# Side-chain swaps in a minibinder against a Pantoea YmgB/AriR protein

The target was a *Pantoea* protein of the YmgB/AriR family of biofilm development regulators.

Target sequence: MQQTLITSEYEMSAFLQAFDERYDDEKRVLSEAVVFLLARSGRASRKAILLYLIAELEGTQDVIRLNVLRSCLELVTRPADYTDN

Starting binder: MKRRKKFKKDIEKLIEELDKLIEEWIFALKKNDSSAEEKIERKFKRVIRRAVRIFKSASEDDADDEEFEELIQLLKFIIDALLEFKKEKKKKN

Here is the predicted structure of the unmutated complex.
């Protein structure tokens, strides 16, 4: 299965490197999600990352943050290199 | 099998609610009614919360990766609609 499972900072770095450098704000949010999940349970699965993002969505009214979070959902749900040519 | 029929029904109901909300949005734009716009924004948030609830139920009940993806795509669509609503609201200023 093409499931993301991150259990270390090395794997987190590799995960984030798969995304284009223009996604700096999104990488920051995703980094925070993975750090939180690693601290809480020692692992960050794709579903766990998505649940973190969903919780952030419920709490925000800021348009800029909504746009970043929506972009994060896109990045996590697509194959990392498949749709980018 | 039974879980997929329930999931499909939950998604259909959510889409129906979203359709009604979009109709209310179009009507509020025509009337330039700022009170209606606040109510519509609250309804978008409620629709998002309902989608989150469906999401959590599906993930606890062995939803396969495809069902998970479908719900995420719907959630992205709802967020896109809210963002577009807020852009149209900003234009009025």
């Amino acid at each position: 299965m093409q499931q993301t499972l991150i259990t270390s900072e090395y794997e987190m770095s590799a995960f984030l490197q798969a995304f284009d450098e223009r996604y700096d704000d999104e990488k920051r949010v995703l980094s925070e999600a993975v750090v939180f999940l690693l601290a809480r349970s020692g692992r960050a699965s794709r579903k766990a990352i998505l649940l973190y993002l969903i919780a952030e969505l419920e709490g925000t009214q800021d348009v800029i943050r909504l746009n970043v979070l929506r972009s994060c959902l896109e990045l996590v749900t697509r194959p990392a290199d498949y749709t980018d040519n | 099998m039974k879980r997929r029929k329930k999931f499909k029904k939950d998604i259909e109901k959510l889409i129906e609610e979203l359709d009604k909300l979009i109709e209310e949005w179009i009507f509020a734009l025509k009337k330039n009614d700022s009170s209606a716009e606040e109510k519509i924004e609250r309804k978008f948030k409620r629709v998002i919360r309902r989608a989150v609830r469906i999401f959590k139920s599906a993930s606890e009940d062995d939803a396969d990766d495809e069902e998970f993806e479908e719900l995420i795509q719907l959630l992205k669509f709802i967020i896109d609609a809210l963002l577009e609503f807020k852009k149209e609201k900003k234009k009025k200023n």

All structures and outcomes below were computed rather than measured, so every statement about binding is a prediction from a modelled interface.

## Trial 1. Position 69

In the binder's third helix, glutamate 69, which formed a salt bridge with target Arg46, was changed to threonine. Predicted binding was essentially unchanged, and the starting design was kept. Thr69 made no steady contact, while binder Lys56 gained a salt bridge with target Glu58. The bridge to Arg46 seemed dispensable, or at least replaceable.

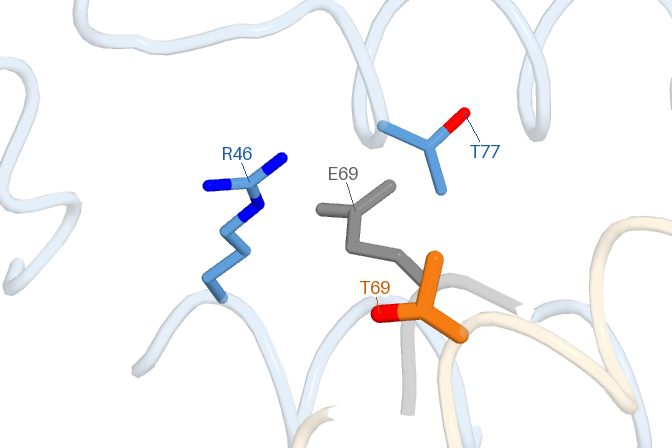
Glutamate 69 to threonine near target Arg46 and Thr77, with the old side chain gray, the new one orange and target residues blue. Throughout, dashed lines are the polar contacts of just the one model drawn; a bond that most other predictions lack is treated as absent in the text.

## Trial 2. Positions 75 and 79

Two third-helix residues changed together: leucine 75 to histidine and isoleucine 79 to phenylalanine. The former had lain against target Ile54, the latter against Leu57 and Arg70. The modelled interface held level, and neither swap was kept. His75 still met Ile54, and Phe79 additionally reached target Leu66, Leu69 and Leu73. Burying a polar histidine may have offset this wider packing.

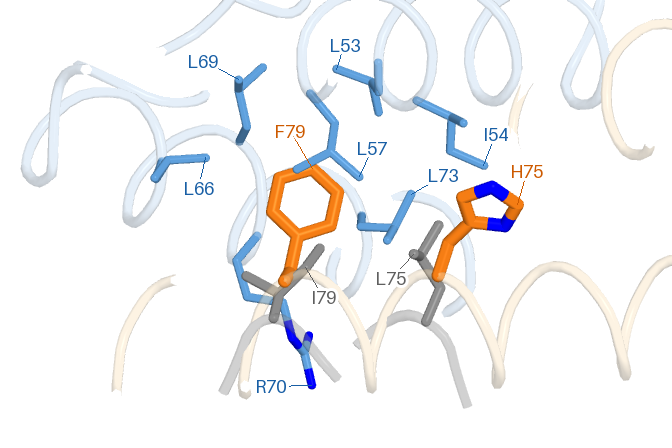
Leucine 75 to histidine and isoleucine 79 to phenylalanine, among target Ile54, Leu57, Leu66, Leu69, Arg70 and Leu73.

## Trial 3. Position 55

The second-helix residue resting on target Leu51 was enlarged, phenylalanine 55 to tryptophan. The variant was about as good a predicted binder and was set aside. Trp55 spread over target Leu50, Leu51 and Ile54, so this hydrophobic patch apparently accepted a larger ring without rewarding it.

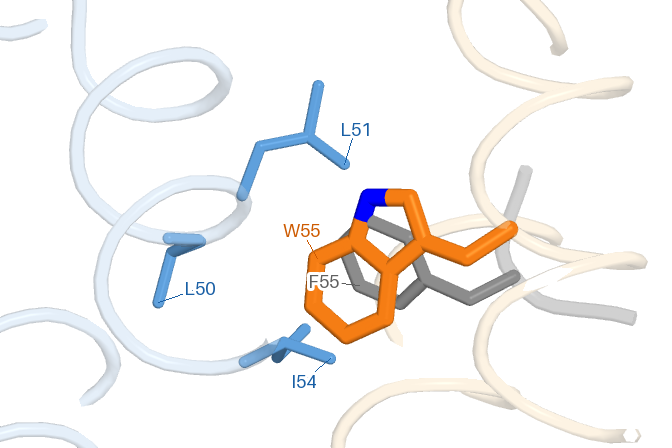
Phenylalanine 55 to tryptophan beside target Leu50, Leu51 and Ile54.

## Trial 4. Positions 68 and 69

The swaps were phenylalanine 68 to tyrosine and glutamate 69 to leucine, both in the third helix. Phe68 had touched target Lys47 and Leu50, and Glu69 had paired with Arg46. Predicted binding stayed about the same, leaving the starting design in place. Tyr68 retained only Lys47, while Leu69 packed against target Arg46 and Thr77. A loss and a gain may have cancelled.

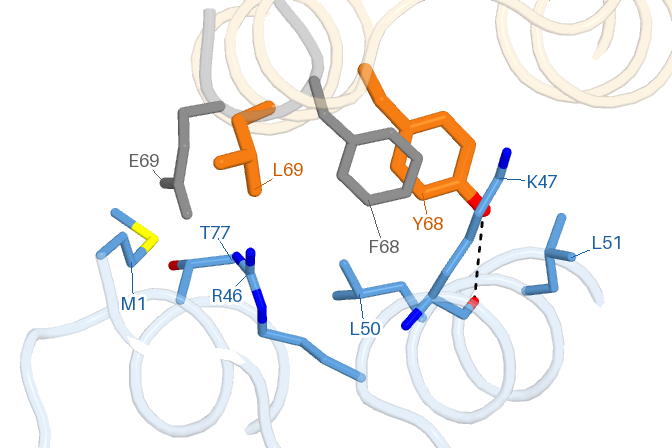
Phenylalanine 68 to tyrosine and glutamate 69 to leucine, with target Arg46, Lys47, Leu50 and Thr77.

## Trial 5. Positions 23 and 68

This trial combined glutamate 23 to glutamine, at a first-helix site without steady target contact, with phenylalanine 68 to leucine, against target Lys47 and Leu50. The modelled interface improved, making this the best design so far. Gln23 remained unengaged and Leu68 touched only Lys47, but binder Lys56 now paired with target Glu58 and binder Ser59 met Leu51. The smaller leucine may have let the second helix settle, although neither swap was tested alone.

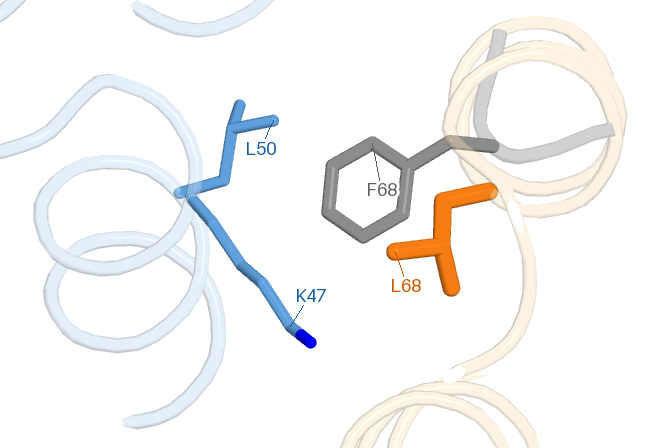
Phenylalanine 68 to leucine beside target Lys47 and Leu50.

## Trial 6. Position 72

In the third helix, isoleucine 72, by then against target Leu73 and Thr77, was changed to leucine. Predicted binding hardly moved, and isoleucine stayed. Leu72 exchanged Leu73 for target Leu50, while binder Phe55 lost Leu50. The isomer seemed mainly to redistribute the hydrophobic packing.

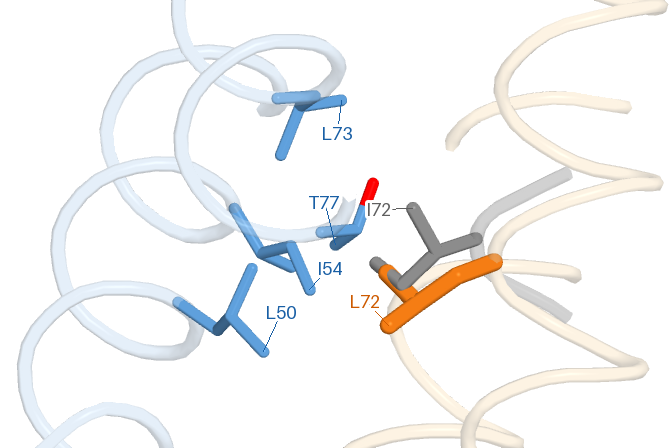
Isoleucine 72 to leucine among target Leu50, Ile54, Leu73 and Thr77.

## Trial 7. Positions 62 and 82

Aspartate 62 to alanine, in a loop, accompanied leucine 82 to phenylalanine, in the third helix. The old residues only grazed target Lys47 and Leu66, respectively. The result was a poorer predicted binder and was discarded. Neither new residue held a steady contact, and the binder adopted a different pose. The loss of such slight contacts did not explain the shift.

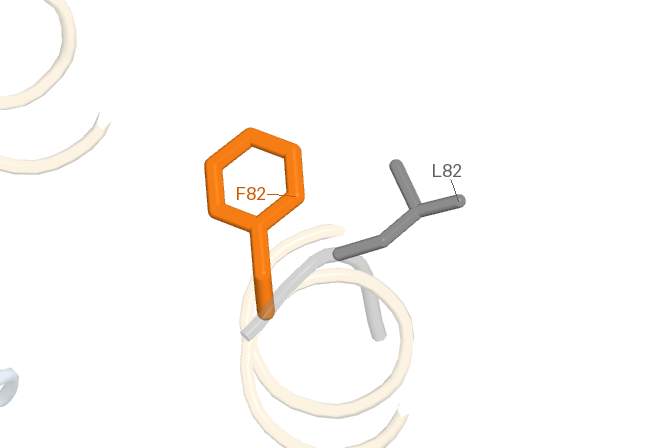
Leucine 82 to phenylalanine, with the old binder superimposed on the variant's pose and no target residue near enough to draw.

## Trial 8. Positions 59 and 73

The binder took serine 59 to threonine in its second helix and glutamine 73 to tryptophan in its third. Ser59 had contacted target Leu51, and Gln73 had brushed Thr77. The modelled interface was comparable, so neither was adopted. Thr59 added target Lys47, whereas Trp73 found no steady partner, suggesting that bulk at this margin had little to offer.

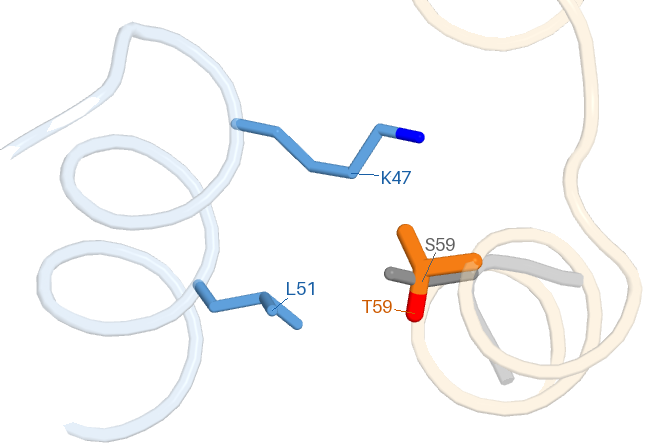
Serine 59 to threonine beside target Lys47 and Leu51.

## Trial 9. Positions 75 and 76

Neighbours in the third helix were changed, leucine 75 to tryptophan and lysine 76 to alanine. Leu75 had covered target Leu57 and Leu73. Lys76 had lain along target Arg70, Leu73 and Glu74, forming a salt bridge with Glu74 and a hydrogen bond with Thr77, but bringing its positive charge near Arg70.

Predicted binding was weaker, and the pair was dropped. Trp75 touched Ile54 and Leu57, Ala76 scarcely reached Arg70, and binder Lys56 lost its bridge to target Glu58. Removing the long side chain plausibly left a gap, though crowding by tryptophan could also have contributed.

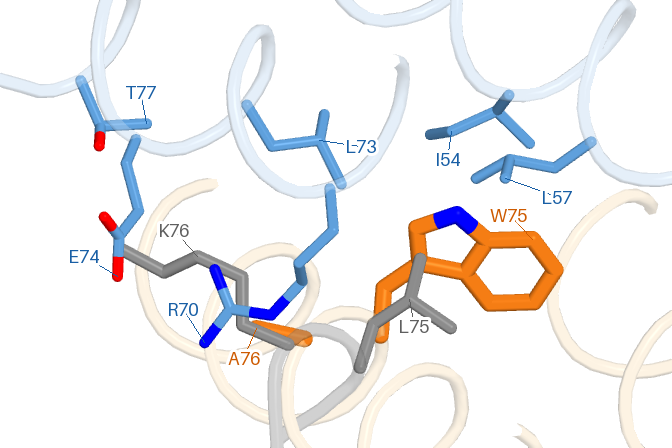
Leucine 75 to tryptophan and lysine 76 to alanine, with target Ile54, Leu57, Arg70, Leu73, Glu74 and Thr77.

## Trial 10. Positions 59 and 69

Serine 59 to valine was paired with glutamate 69 to leucine. In the best design so far, Ser59 touched target Leu51 and Glu69 touched target Met1. Together the swaps were predicted to boost binding, and both were carried forward. Val59 stayed on Leu51, and Leu69 packed against target Arg46 and Thr77. Nonpolar side chains probably suited both a leucine surface and the carbon-rich parts of arginine and threonine. Leu69 had brought no net gain alongside Tyr68, however, so its share was uncertain.

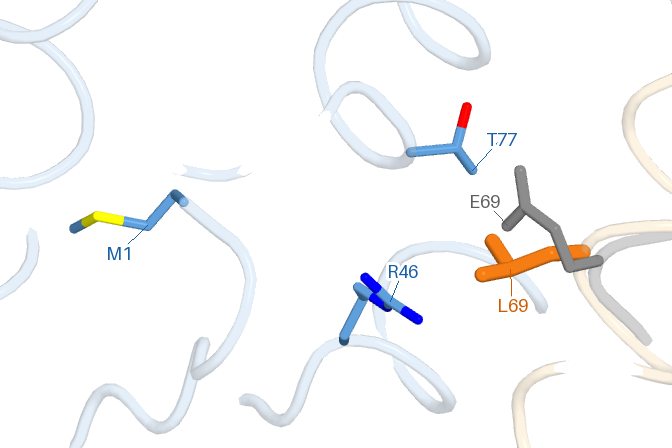
Glutamate 69 to leucine near target Met1, Arg46 and Thr77.

## Trial 11. Positions 55 and 79

The next swaps were phenylalanine 55 to glutamate and isoleucine 79 to methionine. Phe55 had covered target Leu50, Leu51 and Ile54, and Ile79 had met Leu57 and Arg70. The modelled interface deteriorated sharply, and the variant was rejected. It could not be placed reliably on the target, so no new contacts could be assigned. Putting a charge on a hydrophobic patch was the likelier cause, although methionine was not tested separately.

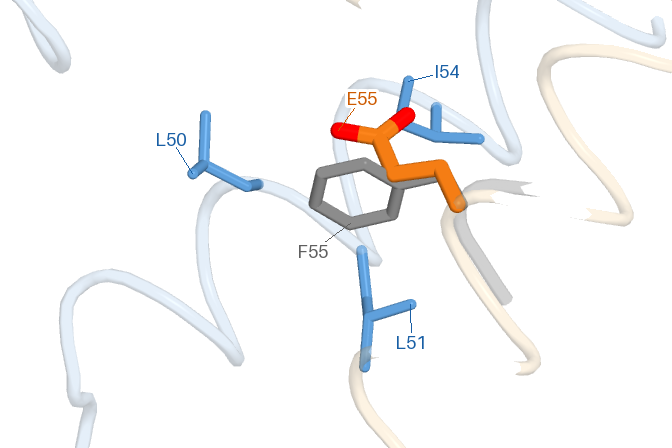
Phenylalanine 55 to glutamate, overlaid on the earlier design's pose beside target Leu50, Leu51 and Ile54.

## Trial 12. Positions 56 and 79

Lysine 56 to arginine altered the second-helix partner of target Glu58, while isoleucine 79 to valine shortened the residue against target Leu57 and Arg70. Predicted binding was stronger, and this became the best design so far. Both positions kept their partners; binder Arg49 also reached Glu58, and binder Leu75 regained target Ile54. Arginine's broad charged group may have engaged the carboxylate better, or valine may have allowed a closer fit.

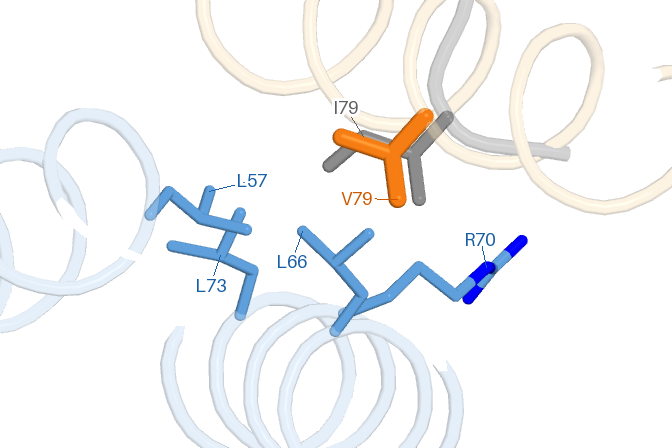
Isoleucine 79 to valine among target Leu57, Leu66, Arg70 and Leu73.

## Trial 13. Positions 56 and 80

The swaps were arginine 56 to serine and, in the third helix, aspartate 80 to alanine. The old residues formed salt bridges with target Glu58 and Arg70, respectively. The pair was predicted to diminish binding and was not retained. Ser56 only skimmed target Leu51, and Ala80 touched Arg70 with no charge to offer. At least one of these charge pairs probably mattered.

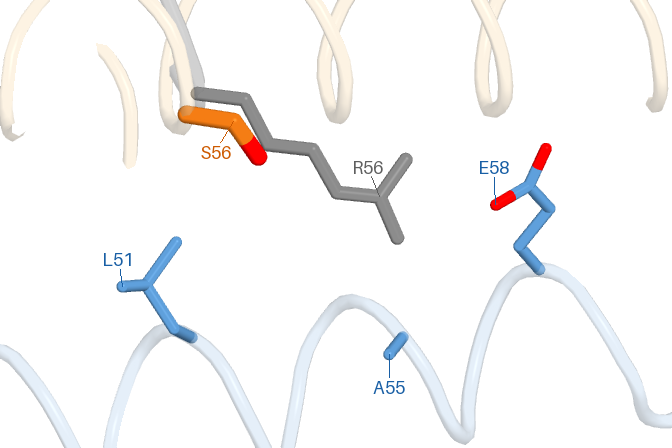
Arginine 56 to serine near target Leu51, Ala55 and Glu58.

## Trial 14. Positions 45 and 69

Lysine 45 to arginine, in the second helix, came with leucine 69 to alanine. Lys45 had hydrogen-bonded to Gln61 in a target loop, and Leu69 had rested on target Thr77. This was a far poorer predicted binder and was abandoned. Arg45 still touched Gln61 but bonded to the backbone of target Thr60, while Ala69 held no steady contact. Lost packing may have contributed, but an unengaged Thr69 had been tolerated earlier, and the contacts did not account for so large a decline.

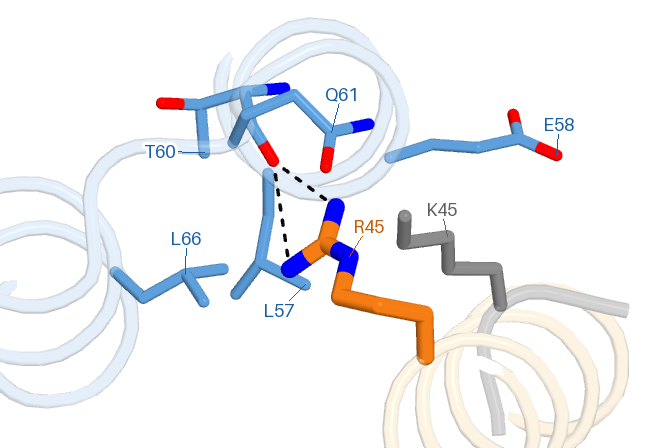
Lysine 45 to arginine near target Leu57, Glu58, Thr60, Gln61 and Leu66.

## Trial 15. Position 63

A binder loop residue in glancing contact with target Lys47 was changed, alanine 63 to valine. Predicted binding was much the same, and alanine remained. Valine was equally peripheral, probably too distant to add packing, and a new salt bridge from binder Asp65 to Lys47 brought no evident benefit.

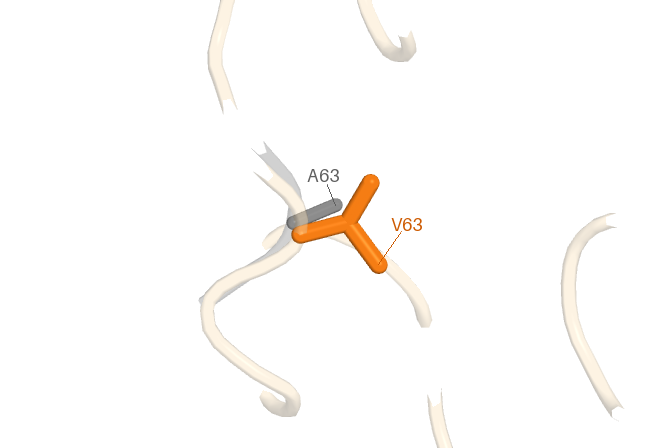
Alanine 63 to valine, with no target residue near enough to draw.

## Trial 16. Positions 75 and 86

Two third-helix residues were shortened, leucine 75 to valine and lysine 86 to glycine. Leu75 had packed against target Ile54, Leu57 and Leu73, and Lys86 against target Val63. The modelled interface deteriorated, so both were rejected. Val75 hardly reached its partners, Gly86 had none, and binder Arg56 lost its bridge to target Glu58. Underfilling the hydrophobic centre was a plausible cause, as was glycine's tendency to loosen a helix.

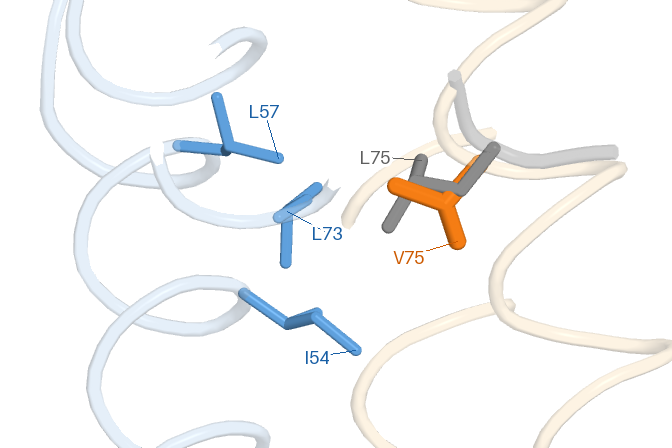
Leucine 75 to valine facing target Ile54, Leu57 and Leu73.

## Trial 17. Position 76

The only swap was lysine 76 to methionine. The lysine lay along target Arg70, Leu73 and Glu74, close to Arg70's like charge and by now without its bridge to Glu74. The variant was a better predicted binder and became the best design so far. Met76 preserved the packing, presumably relieving the repulsion while supplying the length that alanine had lacked.

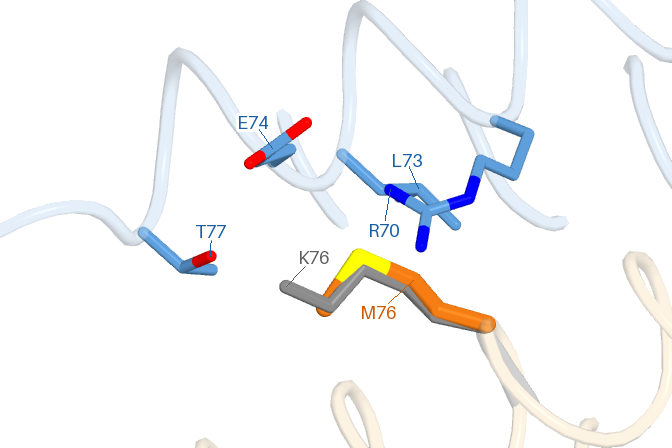
Lysine 76 to methionine beside target Arg70, Leu73, Glu74 and Thr77.

## Trial 18. Positions 25 and 42

Tryptophan 25 to alanine, in the first helix, was combined with arginine 42 to glutamine, in the second. Neither old residue steadily touched the target. Predicted binding showed no clear change, and the swaps were left out. The replacements were likewise unengaged. Binder Lys45 let go of target Gln61, suggesting that this contact was not essential.

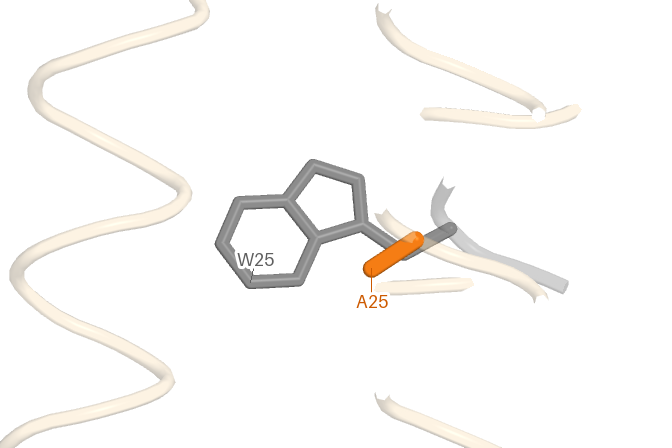
Tryptophan 25 to alanine, with no target residue close enough to show.

## Trial 19. Positions 49 and 83

Arginine 49 to lysine changed a second-helix residue against target Glu58, and leucine 83 to histidine a third-helix residue against target Val63, Leu66 and Asn67. Predicted binding was weaker, and neither was kept. Lys49 only brushed Glu58; His83 hydrogen-bonded to Asn67 but lost Val63 and Leu66. Binder Leu75 and Val79 also lost target Ile54 and Leu57, respectively. The polar bond probably failed to repay the lost packing, though either swap could have been responsible.

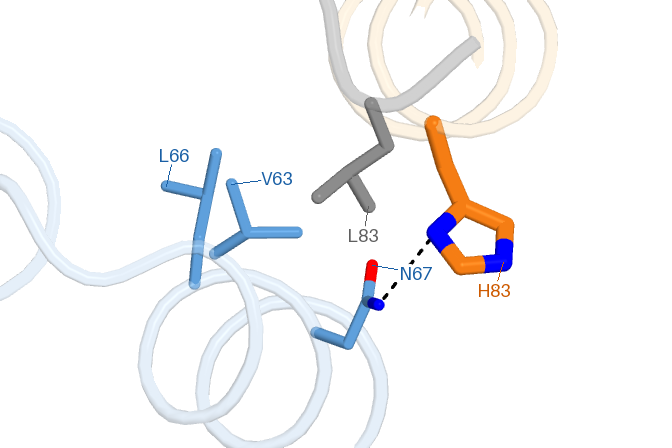
Leucine 83 to histidine beside target Val63, Leu66 and Asn67.

## The resulting design and the target's preferences

The best design overall came from trial 17 and carried Gln23, Arg56, Val59, Leu68, Leu69, Met76 and Val79 as its changes. It was a far better predicted binder than the start, with a confidently modelled interface.

Final binder: MKRRKKFKKDIEKLIEELDKLIQEWIFALKKNDSSAEEKIERKFKRVIRRAVRIFRSAVEDDADDEELLELIQLLMFIVDALLEFKKEKKKKN

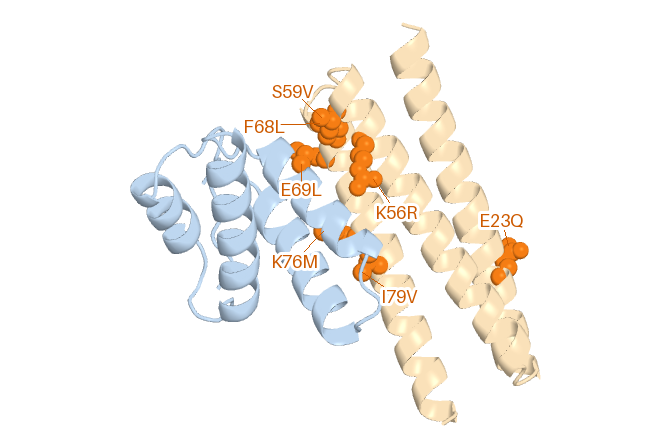
The final complex, with the target pale blue, the binder pale orange and side chains differing from the start as orange spheres.

The predictions favored hydrophobic coverage of target Leu50, Leu51, Ile54, Leu57 and Leu73 by the binder's second and third helices: an aromatic ring at 55 and aliphatic side chains at 72, 75 and 79. They favored extending it with valine at 59, leucines at 68 and 69, and leucine at 83 against target Val63 and Leu66. The clearest preference, isolated by a single swap, was for long, uncharged methionine at binder position 76, beside target Arg70.

Around this core, the favored design set binder Arg49 and Arg56 against target Glu58, Asp80 against Arg70, Lys45 against Gln61 and Lys86 against Val63. Extra bulk at binder positions 55 and 73 earned nothing evident. Although the evidence came mostly from paired swaps, the predictions argued against a negative charge at 55, histidine at 83, arginine at 45 combined with alanine at 69, removing both salt bridges at 56 and 80, and side chains too short to reach the target at 75, 76 and 86.